# Side-chain changes in a nanobody against an HTH LytTR-type domain-containing protein

The nanobody covers a patch of strands and loops on its target, an HTH LytTR-type domain-containing protein. This surface mixes charged and nonpolar side chains with backbone groups available for hydrogen bonding.

Target sequence: MVTSRISNLPSIAVSVPSTEYNAYSLETLRLPKISDVVKRENIKEGFISLPVCCKKSISVAWKDITHLEATSNYTKFYFSNGKNLLVSRTMKDFLSKLDAEMFVRVHKSFAVNLNYIVQYDVKEDMFVELKSGAKISVSRRKKKDFLEKRRQYFEN

Starting nanobody: QWQLVESGGGLVQAGGSLRLSCTASGFTFSYYNMGWYRQTAGNEREWVAFISRYGYTYYADSVKGRFTISRDNAKNTVYLQMNSLKPEDTAVYYCATKENFYDEPDSWGQGTPVTVSS

The predicted pose of the binder on its target:
Amino acid sequence: MVTSRISNLPSIAVSVPSTEYNAYSLETLRLPKISDVVKRENIKEGFISLPVCCKKSISVAWKDITHLEATSNYTKFYFSNGKNLLVSRTMKDFLSKLDAEMFVRVHKSFAVNLNYIVQYDVKEDMFVELKSGAKISVSRRKKKDFLEKRRQYFEN
Amino acid sequence: QWQLVESGGGLVQAGGSLRLSCTASGFTFSYYNMGWYRQTAGNEREWVAFISRYGYTYYADSVKGRFTISRDNAKNTVYLQMNSLKPEDTAVYYCATKENFYDEPDSWGQGTPVTVSS
């Protein structure tokens, strides 16, 4: 997976516009069987405070965060508008402050927002594919937990 | 060999419309995410719009509501419909392939110039 580049580091993101969903392209019909992923009708609203420079913080809506990536003692937040933010706290710390139903850790290095998943397959080398086109590896140890949490999230 | 060829640029009056096309060859187009960028003289290329291989679209704030990106996988082509054009939209427009929305483009076309007169 290619990480975001320094030239793409975001300015402070106070509010990230919601992603509009377009009709699926015909190309999705040629992929391996797509999971029956439906939108959750009642998406919880919430915010997380992210530290930035100089004792300042920004408030970011959960719905605008697509996934998190752990890098040593840093966490990179990826937003629906294409920007990202690198924060000097662990992903574990942030996951405790995010909605545990919406955000699922799928790898030692990744957590995903279930609302941004387009498809995945249930193979030995499993990937979750996001609306952004990103492919996120799901560790074998996390596979069962991910499938259970995803099922619960969309069945409620 | 991968190729991206832009077309459809030209001169248009402010308030007018243009449709840019980018035809791809040498790779399996349907598996790739596509973006449109633009560049004015002396400046870095600016992201304009993105479409994932799944058809999800994203737009820079400066063009949201005026521009529409789309793709036709059967024709290996990505489009940029530009409406309500402004003089500040004057630029050379490039299409590009991307691994995902967050990454730098992998491959670029040669560009098609667009001039919007006042």

All structures and binding effects here are computed, and none has been tested experimentally. Residues are numbered sequentially along each chain, not by an antibody scheme. Each candidate changes the reference, meaning the best nanobody so far, and is compared with it.

## Tyr56 to Phe

Should Tyr56 to Phe be avoided? Yes, predicted binding drops sharply. In CDR2, Tyr56 rests against the target's Val118 and Lys131, while the Phe variant has no reliably modeled pose. The missing hydroxyl has no identified hydrogen bond to the target, so the contacts do not explain the loss.

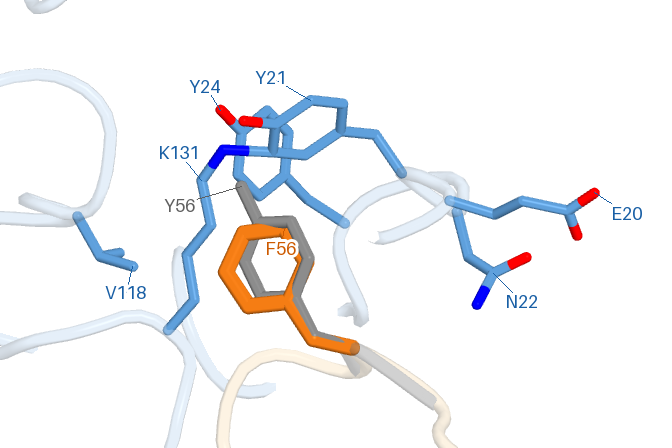
Tyr56 to Phe on the reference pose, near target Val118 and Lys131, with the old side chain gray, the new one orange and target residues blue. Dashes in these pictures mark polar contacts in a single prediction; the text goes by what most predictions agree on, which may be fewer bonds.

## Tyr56 to Phe and Tyr58 to Ser

What is the expected affinity change for Tyr56 to Phe with Tyr58 to Ser? A decrease. In CDR2, Tyr58 only grazes the target, whereas Ser58 hydrogen-bonds to the backbone of target Ser80. The pose shifts, Phe56 trades target Val118 for Ser80 and Ser132, and the binder's Tyr54 loses its packing against target Gln119.

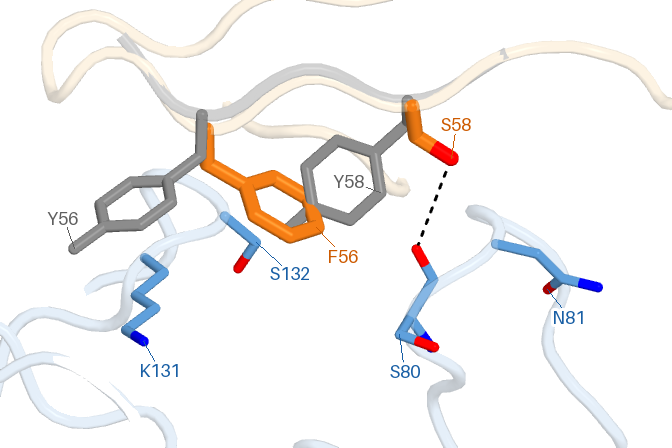
Tyr56 to Phe and Tyr58 to Ser, with target Ser80, Asn81, Lys131 and Ser132.

## Tyr56 to Phe and Phe101 to Leu

Would ordering Tyr56 to Phe with Phe101 to Leu give me a better binder? No, a much worse one is predicted. In CDR3, Phe101 touches target Asn81, Gly82 and Ser132, sharing a backbone hydrogen bond with the last. The candidate cannot be placed with confidence, but neither can Phe56 alone, so this says little about leucine.

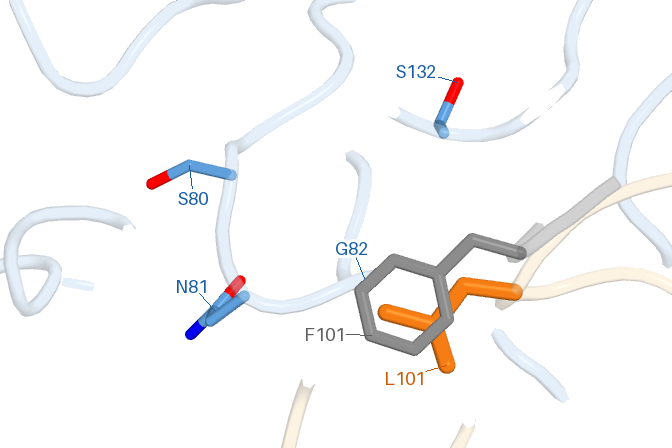
Phe101 to Leu on the reference pose, with target Asn81, Gly82 and Ser132.

## Asp103 to Ile

Should Asp103 to Ile be avoided? Not necessarily; it is predicted to be about neutral, and the reference stays. Asp103 in CDR3 merely brushes target Thr3 and Ser4. The pose shifts and isoleucine finds no lasting partner, so apparently little is lost or gained.

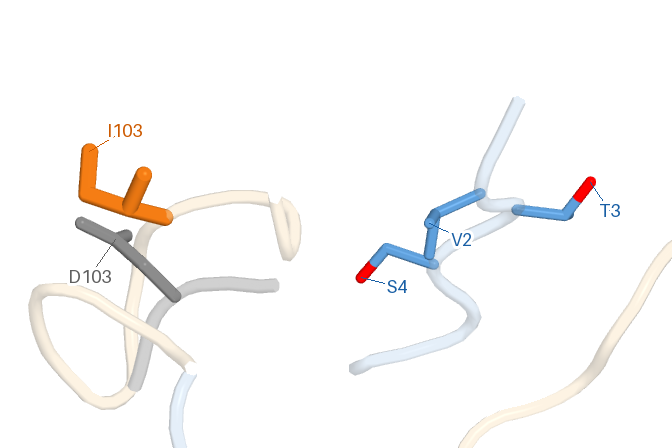
Asp103 to Ile, with target Val2, Thr3 and Ser4.

## Tyr31 to Glu and Tyr56 to Phe

How is affinity expected to respond to Tyr31 to Glu with Tyr56 to Phe? With a large decrease. Tyr31 in CDR1 has no steady target contact, and the candidate yields no trustworthy pose. Phe56 alone does similar damage, leaving the effect of the added negative charge unknown.

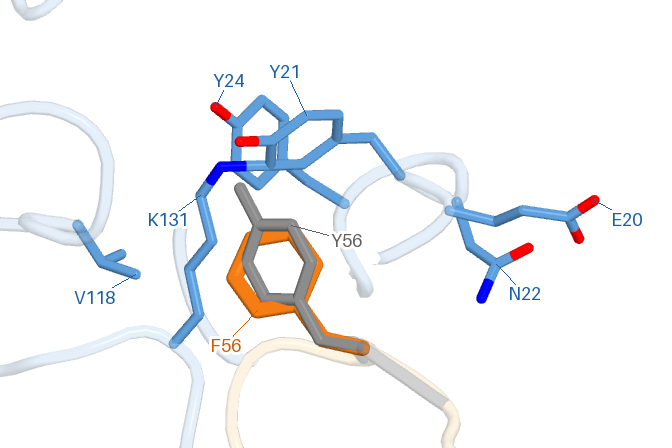
Tyr56 to Phe on the reference pose, with target Tyr21, Val118 and Lys131.

## Tyr102 to Pro

Would ordering Tyr102 to Pro improve on the reference? No, it is modeled as a far worse binder. Tyr102 in CDR3 lies against target His67, Tyr78, Phe79, Gly82 and Ser132, and hydrogen-bonds to Thr66 and the Phe79 backbone. Proline removes the aromatic ring and the backbone NH while constraining the loop, any of which could explain why no dependable pose emerges.

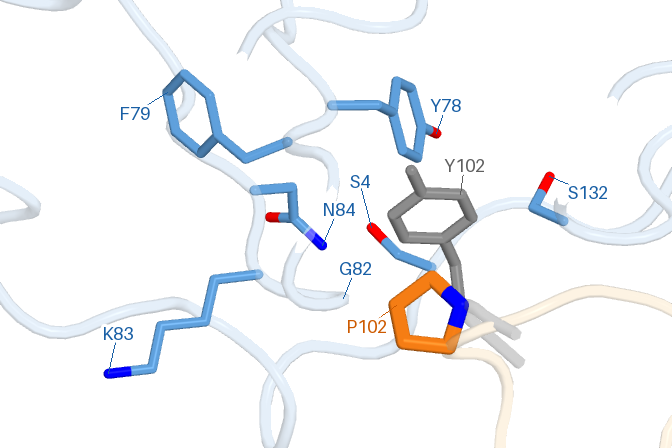
Tyr102 to Pro on the reference pose, with target Tyr78, Phe79 and Gly82.

## Tyr54 to Leu

Should Tyr54 to Leu be avoided? Yes, computed binding falls steeply. Tyr54 in CDR2 covers target Val118, Gln119 and Glu129, hydrogen-bonding to the latter two. With leucine the pose is uncertain. Leucine is nonpolar but has neither a flat ring nor a hydroxyl, suggesting that hydrophobicity alone is not enough here.

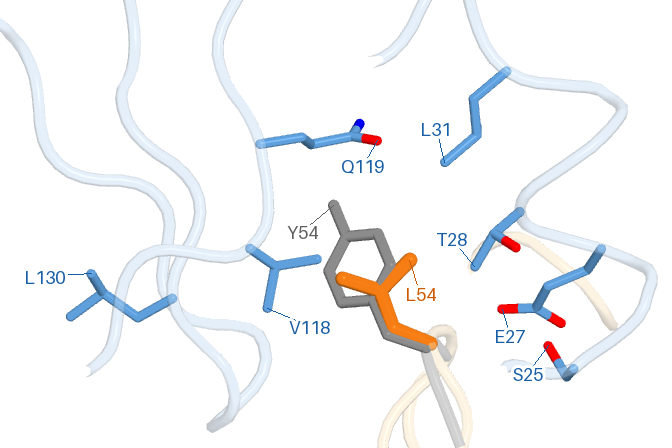
Tyr54 to Leu on the reference pose, with target Val118, Gln119 and Leu130.

## Asp103 to Leu

What is the expected affinity change for Asp103 to Leu? A decrease. The faint contact with target Thr3 and Ser4 disappears, the pose shifts, and leucine gains no steady partner. The contacts do not explain why it fares worse than isoleucine.

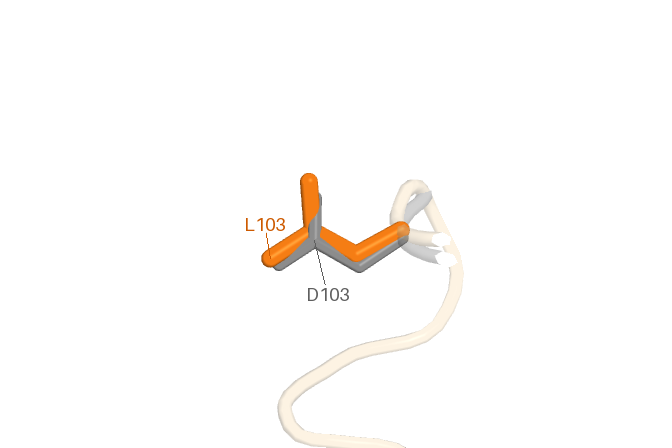
Asp103 to Leu, with no target residue close enough to draw.

## Arg53 to Thr

Would ordering Arg53 to Thr give me a better binder? No, the prediction is a far weaker one. Arg53 in CDR2 forms a salt bridge with target Glu129 and a hydrogen bond to the backbone of target Gly133. Short, uncharged threonine probably replaces neither, and the candidate has no convincing pose.

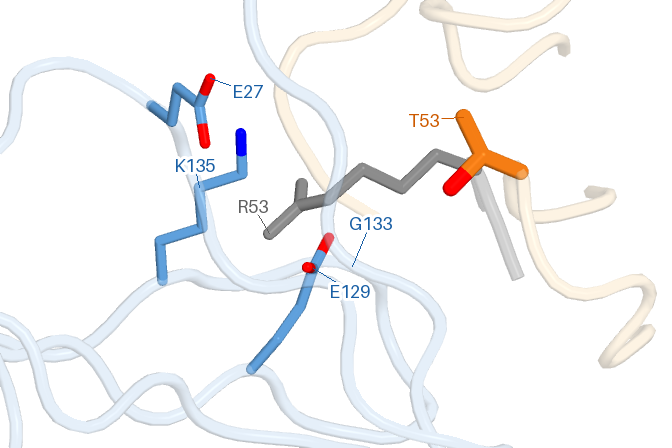
Arg53 to Thr, with target Glu27, Glu129, Gly133 and Lys135.

## Phe101 to Leu and Asp103 to Ser

Should Phe101 to Leu with Asp103 to Ser be avoided? No, it boosts predicted binding and becomes the reference. Leu101 gives up target Asn81 but keeps Gly82, Ser132 and the backbone hydrogen bond, which needs no aromatic ring. Ser103 makes no steady contact.

As the pose shifts, the binder's framework Trp47 meets target Asn81 and Gly82, and its Tyr58 settles against target Lys131. Binder Ser52 loses its hydrogen bond to that lysine's backbone, and Tyr102 leaves target Ser132. The new packing may outweigh these losses, but neither change can be credited alone.

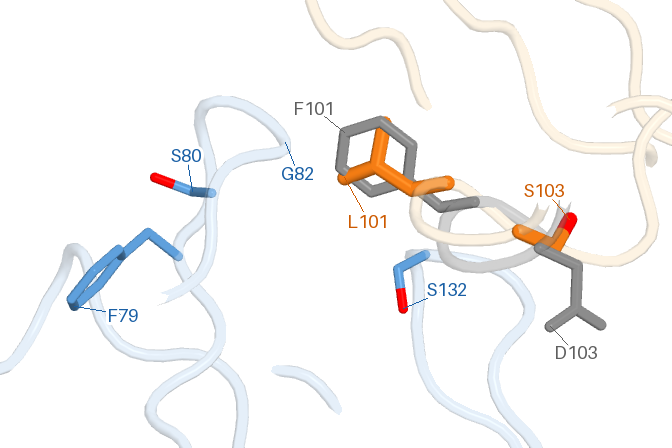
Phe101 to Leu and Asp103 to Ser, with target Phe79, Ser80, Gly82 and Ser132.

## Arg53 to Asn and Tyr54 to Gly

What affinity change is expected from Arg53 to Asn with Tyr54 to Gly? A large decrease. No reliable pose remains. Asparagine lacks the charge that pairs with target Glu129, and glycine has no side chain to cover target Val118 and Gln119. Either loss could be responsible.

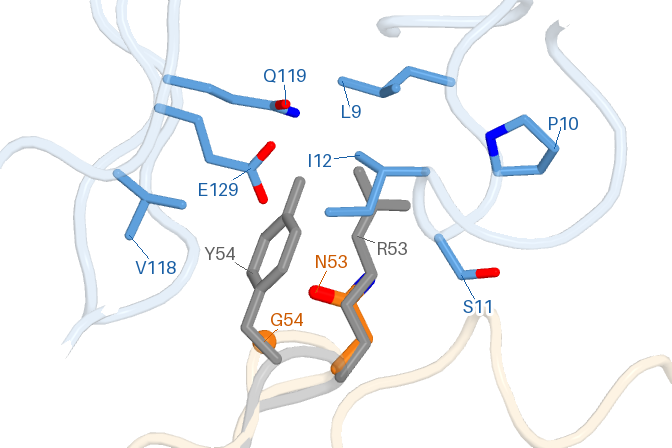
Arg53 to Asn and Tyr54 to Gly on the reference pose, with target Val118, Gln119 and Glu129.

## Tyr54 to Phe and Tyr56 to Arg

Would ordering Tyr54 to Phe with Tyr56 to Arg give me a better binder? No, a much worse one is expected. Phe54 lacks a hydroxyl to offer target Gln119 and Glu129, while Arg56 puts positive charge where tyrosine meets target Val118 and Lys131. Repulsion from the lysine is plausible, but the pose is too uncertain to tell.

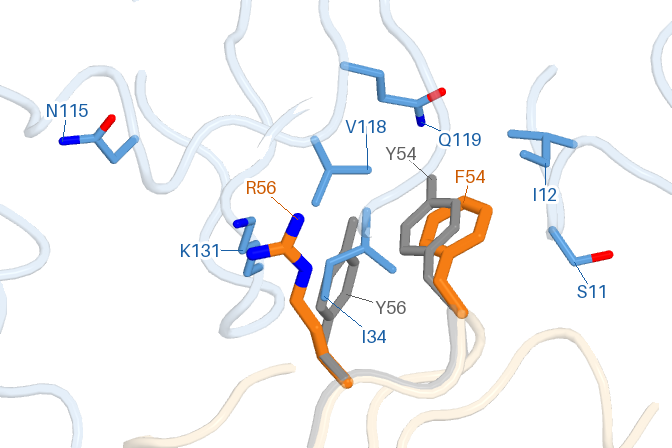
Tyr54 to Phe and Tyr56 to Arg on the reference pose, with target Val118, Gln119 and Lys131.

## Tyr58 to Ser

Should Tyr58 to Ser on its own be avoided? No, modeled binding improves, and the change joins the reference. Packing against target Ser80, Lys131 and Ser132 gives way to a hydrogen bond with the Ser80 backbone.

The smaller side chain may let the nanobody reseat. Its Tyr56 leaves target Val118, meets Tyr116 and also bonds to the Ser80 backbone. Binder Tyr31 reaches target Leu31, while Trp47 loses target Gly82. The earlier pairing of Ser58 with Phe56 therefore probably suffers from the phenylalanine, although the reference differs.

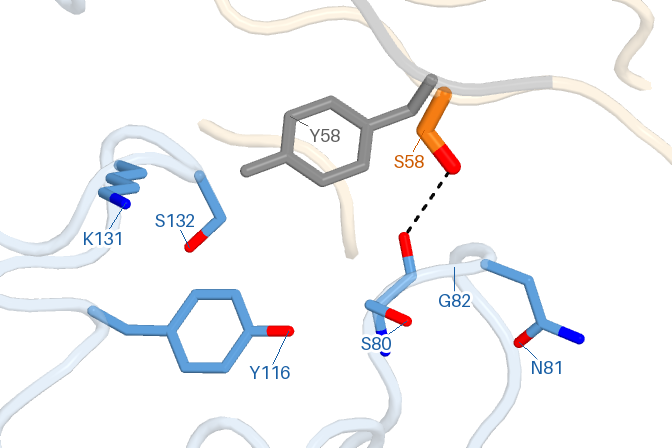
Tyr58 to Ser, with target Ser80, Tyr116, Lys131 and Ser132.

## Tyr54 to Phe

What is the expected affinity change for Tyr54 to Phe alone? None to speak of, so the reference keeps tyrosine. Phenylalanine loses the hydrogen bond to target Glu129 but lies against Val118, Gln119 and Glu129. In the shifted pose, binder Tyr31 leaves target Leu31. Set beside the leucine result, this suggests that the ring matters more than the hydroxyl.

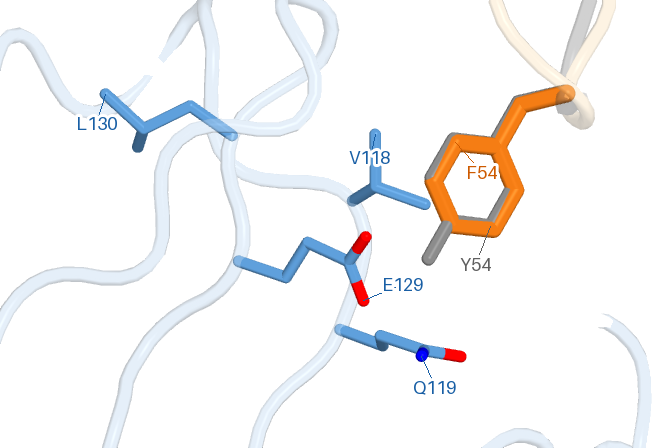
Tyr54 to Phe, with target Val118, Gln119, Glu129 and Leu130.

## Ser30 to Phe and Arg53 to Lys

Would ordering Ser30 to Phe with Arg53 to Lys give me a better binder? Yes, a better one is predicted, and both changes carry forward. Ser30 in CDR1 has no steady partner, whereas Phe30 leans on target Leu31 in a shifted pose. Lys53 touches the same leucine and preserves the salt bridge to target Glu129. Burying this nonpolar spot probably helps, though the two contributions cannot be separated.

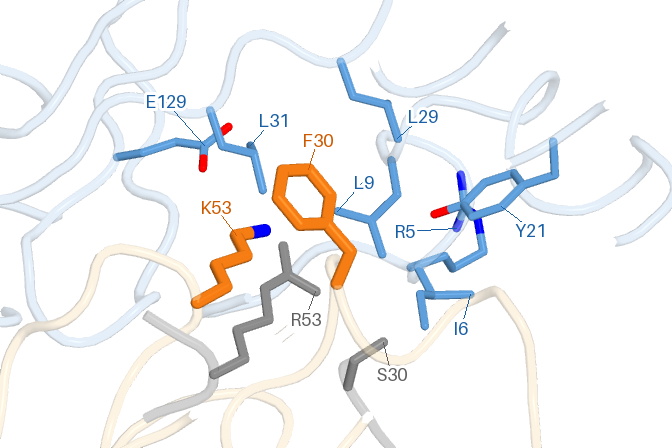
Ser30 to Phe and Arg53 to Lys, with target Tyr21, Leu31 and Glu129.

## Leu101 to Ile

Should Leu101 to Ile be avoided? Yes, predicted binding drops, so leucine stays. Isoleucine keeps the contacts with target Gly82 and Ser132, including the backbone hydrogen bond, and adds Asn81. However, binder Trp47 loses that same asparagine, perhaps because branching nearer the backbone disturbs the local fit.

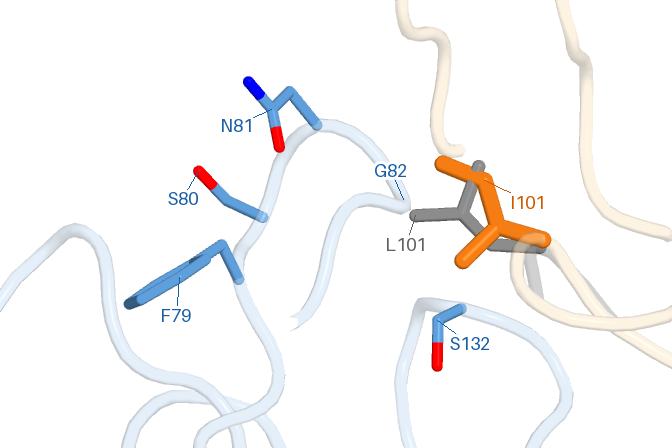
Leu101 to Ile, with target Asn81, Gly82 and Ser132.

## What this target wants from a binder

The best design combines Ser30 to Phe, Arg53 to Lys, Tyr58 to Ser, Phe101 to Leu and Asp103 to Ser. It is predicted to bind far better than the start, with a confidently modeled interface.

Final nanobody: QWQLVESGGGLVQAGGSLRLSCTASGFTFFYYNMGWYRQTAGNEREWVAFISKYGYTSYADSVKGRFTISRDNAKNTVYLQMNSLKPEDTAVYYCATKENLYSEPDSWGQGTPVTVSS

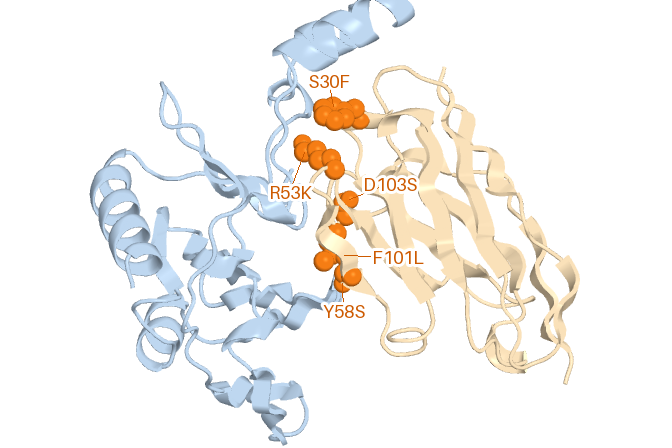
The whole final complex, with the target pale blue, the binder pale orange and side chains that differ from the start as orange spheres.

The predictions favor an interface carried by CDR2 and CDR3. In CDR2, they prefer a long, positive side chain at 53 for target Glu129, an aromatic ring at 54 over target Val118 and Gln119, tyrosine at 56 beside target Tyr116 and Lys131, and serine at 58 for the backbone of target Ser80.

In CDR3, they favor leucine over isoleucine at 101, against target Gly82 and Ser132, and tyrosine at 102 for packing and hydrogen bonds around target Thr66 and Phe79. Binder Phe30, against target Leu31, and binder Ser103 are supported only as halves of paired changes.

The predictions argue against removing the binder's charge at 53 or its ring at 54, replacing Tyr56 even with phenylalanine, and placing proline at 102 or leucine at 103.